# Fitting a minibinder to a Leptospira gp18 domain protein

The target is a cyanophage baseplate Pam3 plug gp18 domain-containing protein from Leptospira, possibly represented here by just one domain.

Target sequence: MKEFKYLPIDQNIFPIRYTFMIEETEYEFEFSHNIEGDFITVLIRDQDGKDLFASKLLYGVPLNHMIVDGFNSSILLTPFDLDDLYKDEFENIPVNLETFGSRVRLYLGEKQ

Its binding site combines strand residues such as T78 and F80, a helical stretch at D84 and L85, and loops bearing F4, P62, L76, D88 and F90. The 73-residue minibinder starts with its second helix across this surface and its third beside target P62 and L76.

Starting design: SYLQKKLRKEYKKKNKKYGGKYSKLSDDQLRIFFTKVLFQLQLAGEADPETVKEFLKFLELLKTDEKKEFLNQ

Co-folded model of the target and the binder:
């Protein structure tokens, strides 16, 4: 067992649209960068293009923190730096243009 | 819940080991600590889909005045 599965985003030109299969359901994730605040947001759509919910990406905060219509996943979708998992450090790392897709990844909460 | 008791047990263990250091964590730092504990449980095969839902409820508890009572039990 090496690492948790994560969404493989490795570019920094926004918006980024990526289609993911989660629990046999297809979703579209659209990531946007707020230039003024230097933070990342995600808009999640179902397979028919219906907006399900939108959220700012916050370090260590699962995206599925509430049950929303059409997005009821038991998988923990969390921005995190797993290199820090066993360190005795608990700093809130900004999820922004520099960190997203490199140091901070969106993990699915299951082993590969 | 079982998960919340397990999270509290780990908090108390770490806080005792490190001389009360964890009682001084900010709300964000505490959330990050518990998120790390959940990832560690998942790597150990001790987290199931119900555990994820219980963790989300726990994060809401951490935002309330009840967190001090919970962590001190």
């Amino acid at each position: 067992m090496k690492e948790f599965k994560y969404l493989p985003i490795d570019q920094n030109i926004f918006p980024i649209r990526y289609t993911f299969m989660i629990e046999e359901t297809e979703y579209e994730f659209e990531f946007s960068h707020n230039i003024e605040g230097d933070f990342i947001t995600v808009l999640i759509r179902d397979q028919d293009g219906k907006d399900l919910f939108a959220s700012k990406l916050l370090y260590g905060v699962p995206l599925n923190h509430m049950i929303v219509d059409g997005f009821n996943s038991s998988i923990l979708l969390t921005p995190f730096d797993l290199d820090d998992l066993y360190k005795d450090e608990f700093e809130n790392i900004p999820v922004n243009l520099e960190t997203f897709g490199s140091r901070v990844r969106l993990y699915l909460g299951e082993k590969q | 819940s079982y998960l919340q008791k397990k999270l509290r047990k780990e908090y108390k263990k770490k806080n005792k080991k490190y001389g009360g250091k964890y009682s001084k964590l900010s709300d964000d730092q505490l959330r990050i600590f518990f998120t790390k504990v959940l990832f560690q449980l998942q790597l150990a095969g001790e987290a199931d889909p119900e555990t994820v839902k219980e963790f989300l409820k726990f994060l809401e508890l951490l935002k309330t005045d009840e967190k001090k009572e919970f962590l001190n039990q």

All structures and outcomes described here come from computation, not measurement. Each mutant makes one or more replacements in the binder, always starting from the best design so far.

## Helices 2 and 3 across the site

K53M replaces a helix 3 lysine that has no lasting contact with the target. The mutant comes out behind the starting design in the prediction and is set aside. It cannot be placed reliably on the target, so contacts offer no explanation, though the position may prefer a charged side chain.

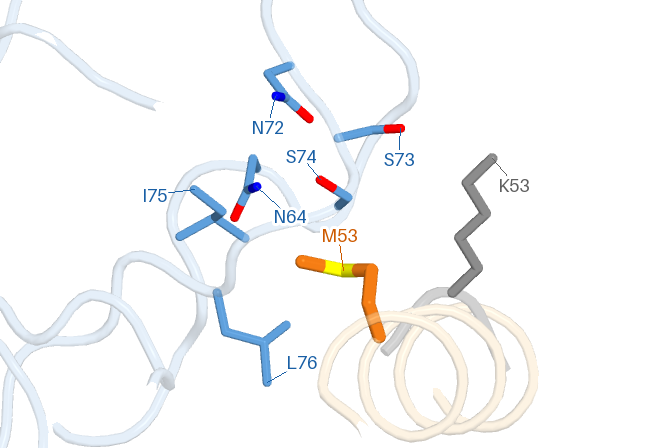
Binder K53M near target S73, S74 and L76, with the old side chain in gray, the new one in orange and target residues in blue. The close-ups each come from a single predicted structure, whose polar contacts are dashed; the description keeps to bonds found in a majority of the models.

I32Y+K53R pairs arginine at that position with a change to binder I32, which rests against target Y59, F90 and N92. The predicted effect is neutral, and the starting design stays. The tyrosine trades target F90 for E91 and a hydrogen bond to the I93 backbone, while the arginine bonds to the target backbone at N64, H65 and S73. Hydrogen bonds lost elsewhere may offset these gains.

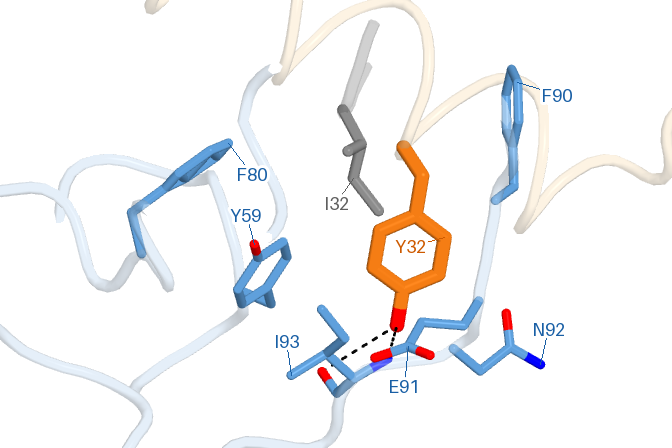
Binder I32Y among target Y59, F90, E91, N92 and I93.

Q42I+L56F+L59F alters three interface residues. Binder Q42 touches target F4 and hydrogen-bonds to the G109 backbone, binder L56 meets target P62, N64 and H65, and binder L59 leans on target P62. The predicted effect is strongly negative, and none is kept. No dependable bound arrangement emerges, and this mutant alone cannot show which replacement is responsible.

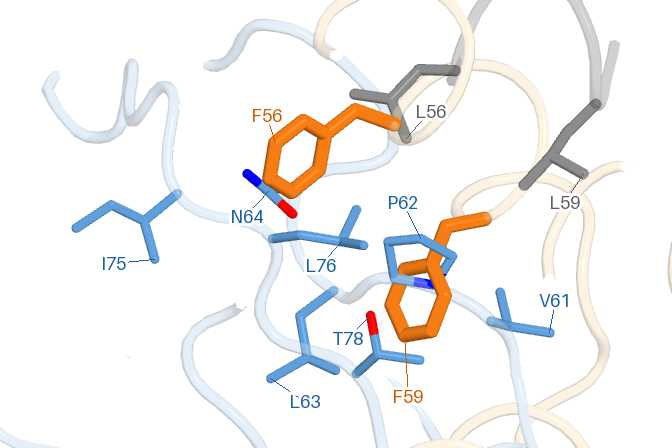
Binder L56F+L59F laid onto the earlier design's pose, near target P62, N64 and L76.

D28S+Q40E changes two helix 2 residues: the aspartate hydrogen-bonds to target N92, and the glutamine bonds to the target L85 backbone and touches Y86. The mutant comes out about level in the prediction and is not adopted. The serine only grazes target N92, while the glutamate hydrogen-bonds to target Y86, suggesting some freedom in these polar contacts.

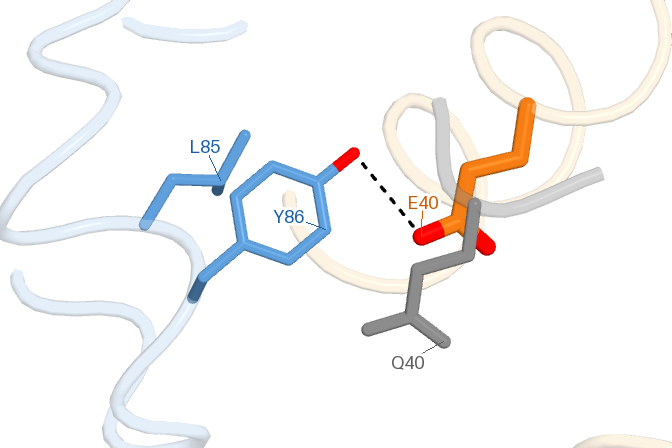
Binder Q40E beside target L85 and Y86.

K36R+Q42I+L56F revisits the glutamine by target F4 and the leucine by target P62. It also changes binder K36, which lies against target F80, L85 and F90 and bonds to the backbone of D84, K87 and E89. This mutant comes out ahead in the prediction and becomes the best design so far. The arginine keeps those backbone bonds and adds a salt bridge to target D84, while binder I42 and F56 both reach target L76. Charge pairing and fuller nonpolar packing may both help, but their shares cannot be separated.

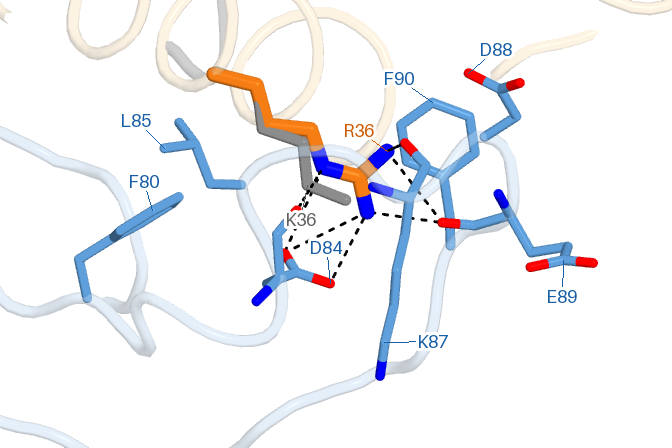
Binder K36R among target F80, D84, K87, E89 and F90.

## Helix 3 and the neighboring loops

L59F, now made alone, enlarges the binder leucine that rests on target P62. It comes out far behind in the prediction, so leucine stays. The mutant has no trustworthy position on the target, possibly because a rigid ring does not fit here. This also makes L59F the likely culprit in Q42I+L56F+L59F.

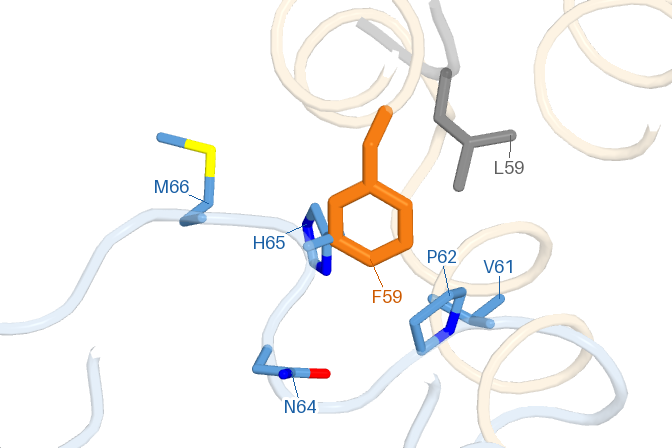
Binder L59F superimposed on the earlier design's pose, beside target P62, N64 and H65.

P49K+K63E replaces helix 3 residues that only brush target S74 and H65, respectively. The predicted effect is positive, and both replacements are carried forward. Binder K49 forms a salt bridge with target E23 and lies against S74, whereas binder E63 has no persistent partner. The new charge pair is a plausible cause, although the glutamate could contribute indirectly.

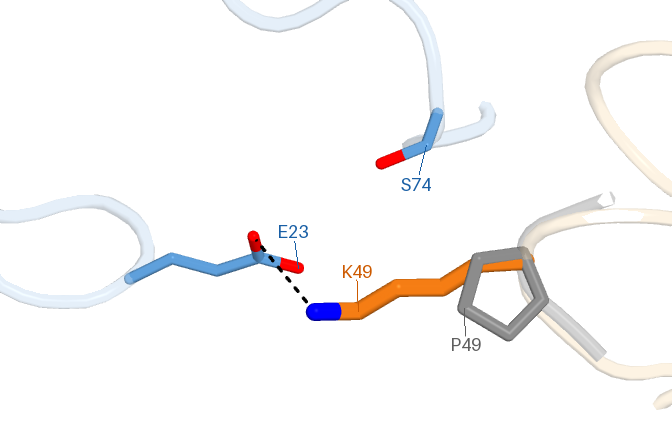
Binder P49K with target E23 and S74.

R36K+I42Q+F56L restores three starting residues, removing the arginine paired with target D84, the isoleucine on target F4 and G109, and the phenylalanine spanning target P62, N64, H65 and L76. In the prediction it comes out behind the best design so far and is dropped. The lysine still pairs with target D84 but misses the E89 backbone and F90, and the leucine meets only target S73 and L76. The result supports the value of binder R36, I42 and F56 as a group.

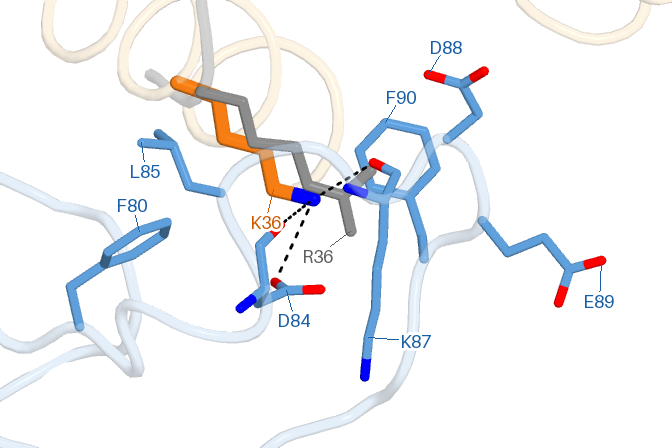
Binder R36K near target D84, K87, E89 and F90.

L59F again replaces the leucine on target P62, this time with binder K49 and E63 present. Its predicted effect is strongly negative, and leucine is retained. Once more no reliable complex is found, suggesting that the other helix 3 changes do nothing to accommodate the ring.

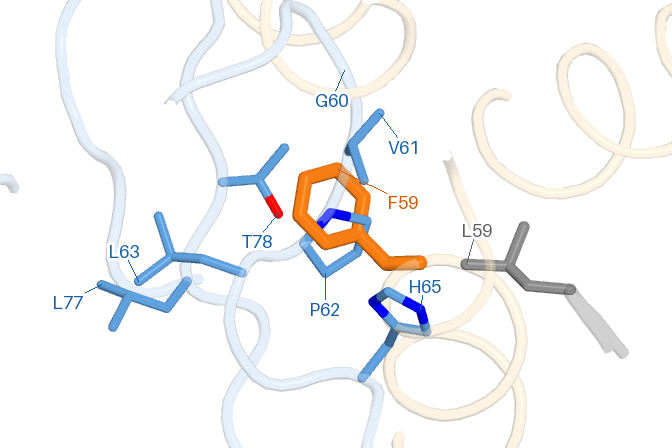
Binder L59F overlaid on the earlier design's pose, near target G60, V61, P62 and H65.

## Helix 2 beside target L76, F4 and F90

L38M changes a binder leucine that sits against target L76. The mutant comes out ahead in the prediction and is the new best design so far. Yet the methionine hardly reaches target L76, and binder V52 and F56 lose their contacts with it. The contacts do not explain this gain.

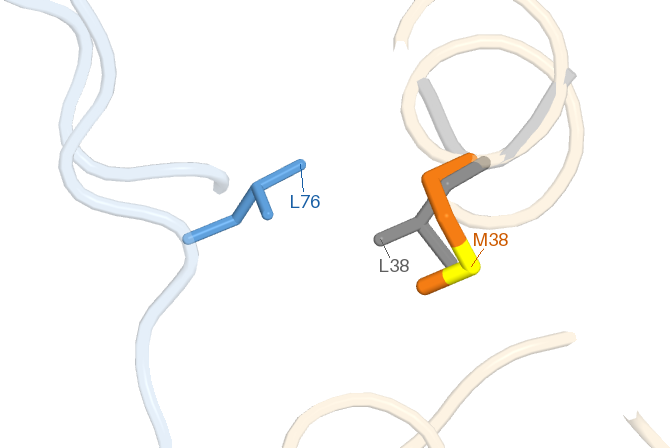
Binder L38M next to target L76.

L43K puts a charge where binder leucine touches target F4 and K111 and bonds to the latter through its own backbone. The prediction is essentially unchanged, so leucine remains. The lysine preserves the F4 contact and the backbone bond, adding a salt bridge to target E3 and a hydrogen bond to Y86. These may only repay the cost of drawing a charged group away from water.

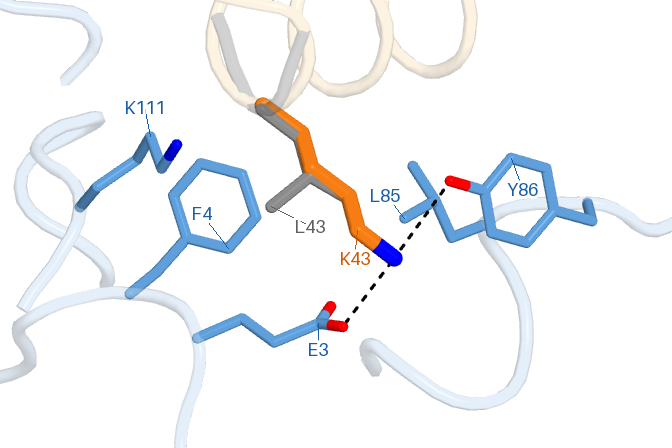
Binder L43K among target E3, F4, Y86 and K111.

F33V shrinks a binder side chain that lies against target F90. The predicted effect is large and negative, and the replacement is discarded. Valine still touches F90, but binder Y22 loses both that target ring and its bond to the target D88 backbone. The bulk of phenylalanine may hold the surrounding cluster together.

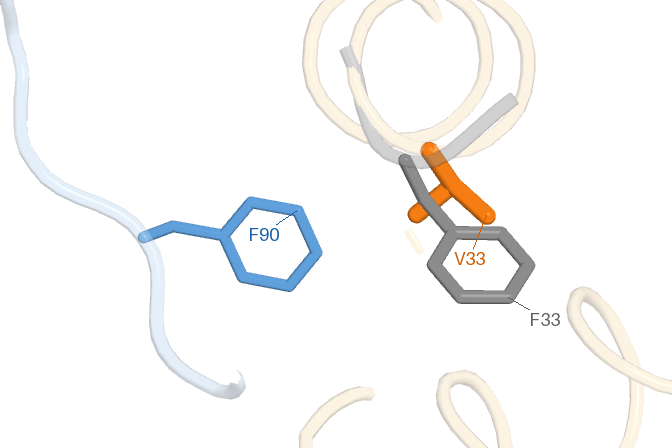
Binder F33V beside target F90.

## Around target D88 and along helix 2

Y18D replaces a helix 1 tyrosine that touches and hydrogen-bonds to target D88. This mutant comes out behind in the prediction and is not kept. The aspartate brings a negative charge close to target D88, and binder K17 loses its salt bridge there. Repulsion and the lost bonds are the likely reasons.

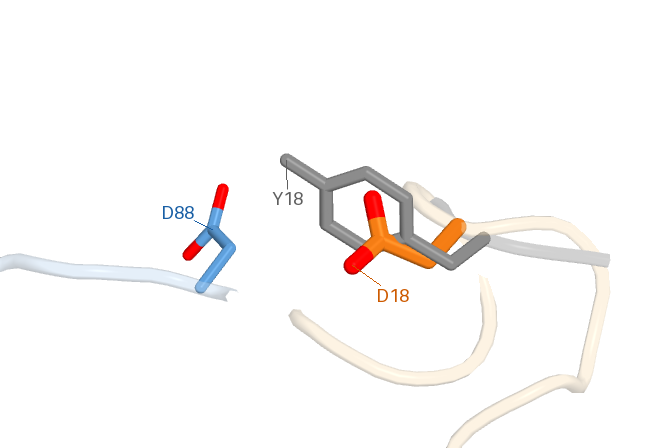
Binder Y18D with target D88.

Q29L+I32D+I42E changes the glutamine on target F90, the isoleucine on target Y59 and F90, and the isoleucine on target F4, L76 and G109. It comes out far behind in the prediction, leaving the best design so far in place. No convincing bound structure is obtained. Two carboxylates facing largely nonpolar patches would probably be costly, though no single replacement can be blamed.

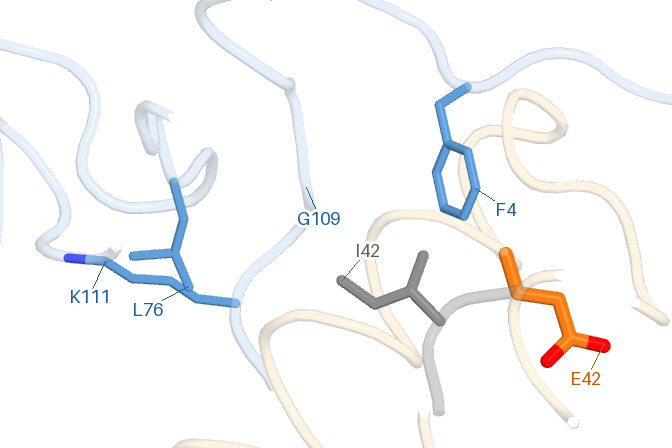
Binder I42E near target F4, L76, G109 and K111.

K17V+F33I+F39Y alters the lysine paired with target D88, the phenylalanine on target F90, and the phenylalanine nestled among target F4, L76, T78, F80 and Y107. The predicted effect is negative, and all three are dropped. The tyrosine gains hydrogen bonds to target T78 and the Y107 backbone, and the isoleucine still meets target F90. However, binder positions 14, 17 and 18 all lose their bonds to target D88. That loss, the smaller residue at binder position 33 or a buried hydroxyl could each contribute.

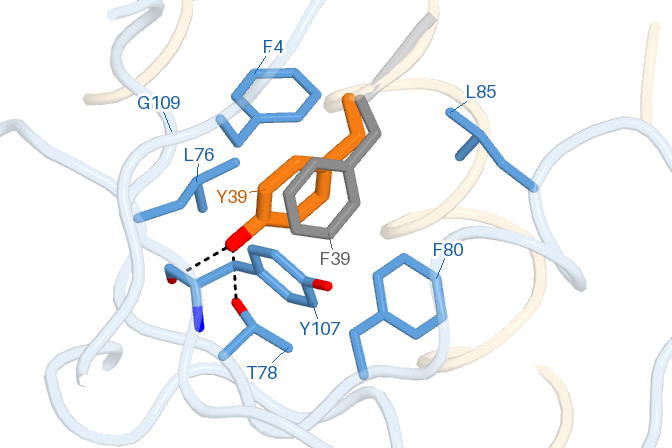
Binder F39Y among target F4, L76, T78, F80 and Y107.

I42Q+K49P reverts the isoleucine on target F4, L76 and G109 and the lysine paired with target E23. The predicted effect is strongly negative, and neither reversion is adopted. The glutamine bonds to the target backbone at S74 and L76 but leaves F4, while the proline touches target S74 and cannot pair with E23. Binder contacts with target D88 also thin out. The new hydrogen bonds apparently cannot make up for the lost packing and charge pairs.

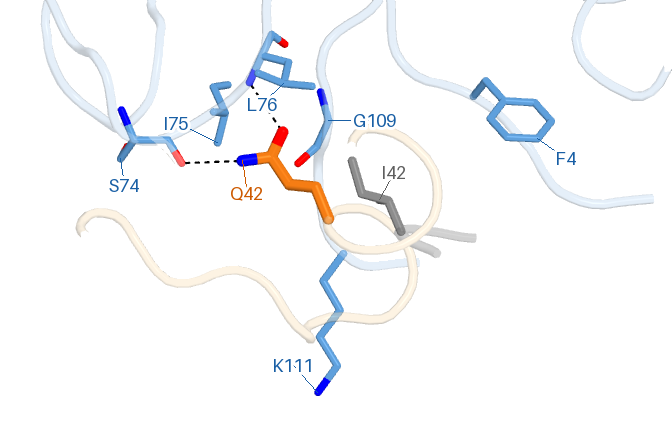
Binder I42Q near target F4, S74, L76 and G109.

## The whole interface

The best design overall carries K36R+L38M+Q42I+P49K+L56F+K63E and comes out far ahead of the starting design in the prediction.

Final design: SYLQKKLRKEYKKKNKKYGGKYSKLSDDQLRIFFTRVMFQLILAGEADKETVKEFFKFLELLETDEKKEFLNQ

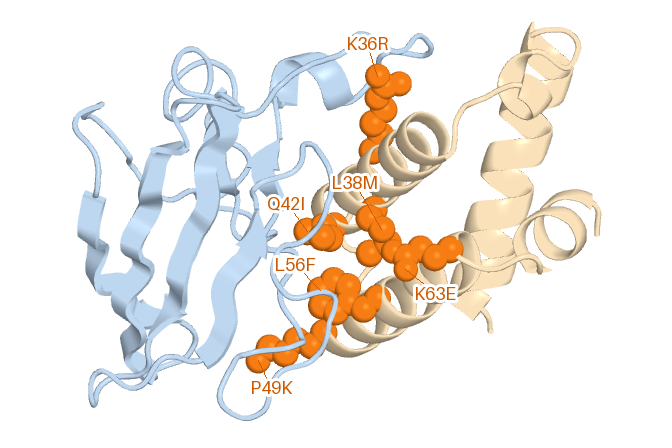
The final complex, with the target in pale blue, the binder in pale orange and side chains that differ from the start as orange spheres.

The predictions favor a binder with a largely nonpolar face on helix 2. Binder I32 and an aromatic F33 cover target F90, binder F39 sits over target T78, F80 and Y107, and binder I42 meets target F4 and L76. Methionine is preferred to leucine at binder position 38, for reasons that remain unclear. On helix 3, the favored pair against target P62 is phenylalanine at 56 and leucine at 59.

Around this face, they favor positive charges and hydrogen bond donors opposite the target's acids: binder R36 at target D84, binder K49 at target E23, and binder K14, K17 and Y18 at target D88. The support for binder R36, I42, K49 and F56 comes from combined replacements, while binder positions 28, 40 and 43 appear more tolerant.

In the binder, the predictions argue against phenylalanine at 59, valine at 33, methionine at 53 and an acid at 18, and less certainly against acids at 32 and 42. Extra polar contacts alone do not ensure better predicted binding, especially when existing packing or charge pairs are given up.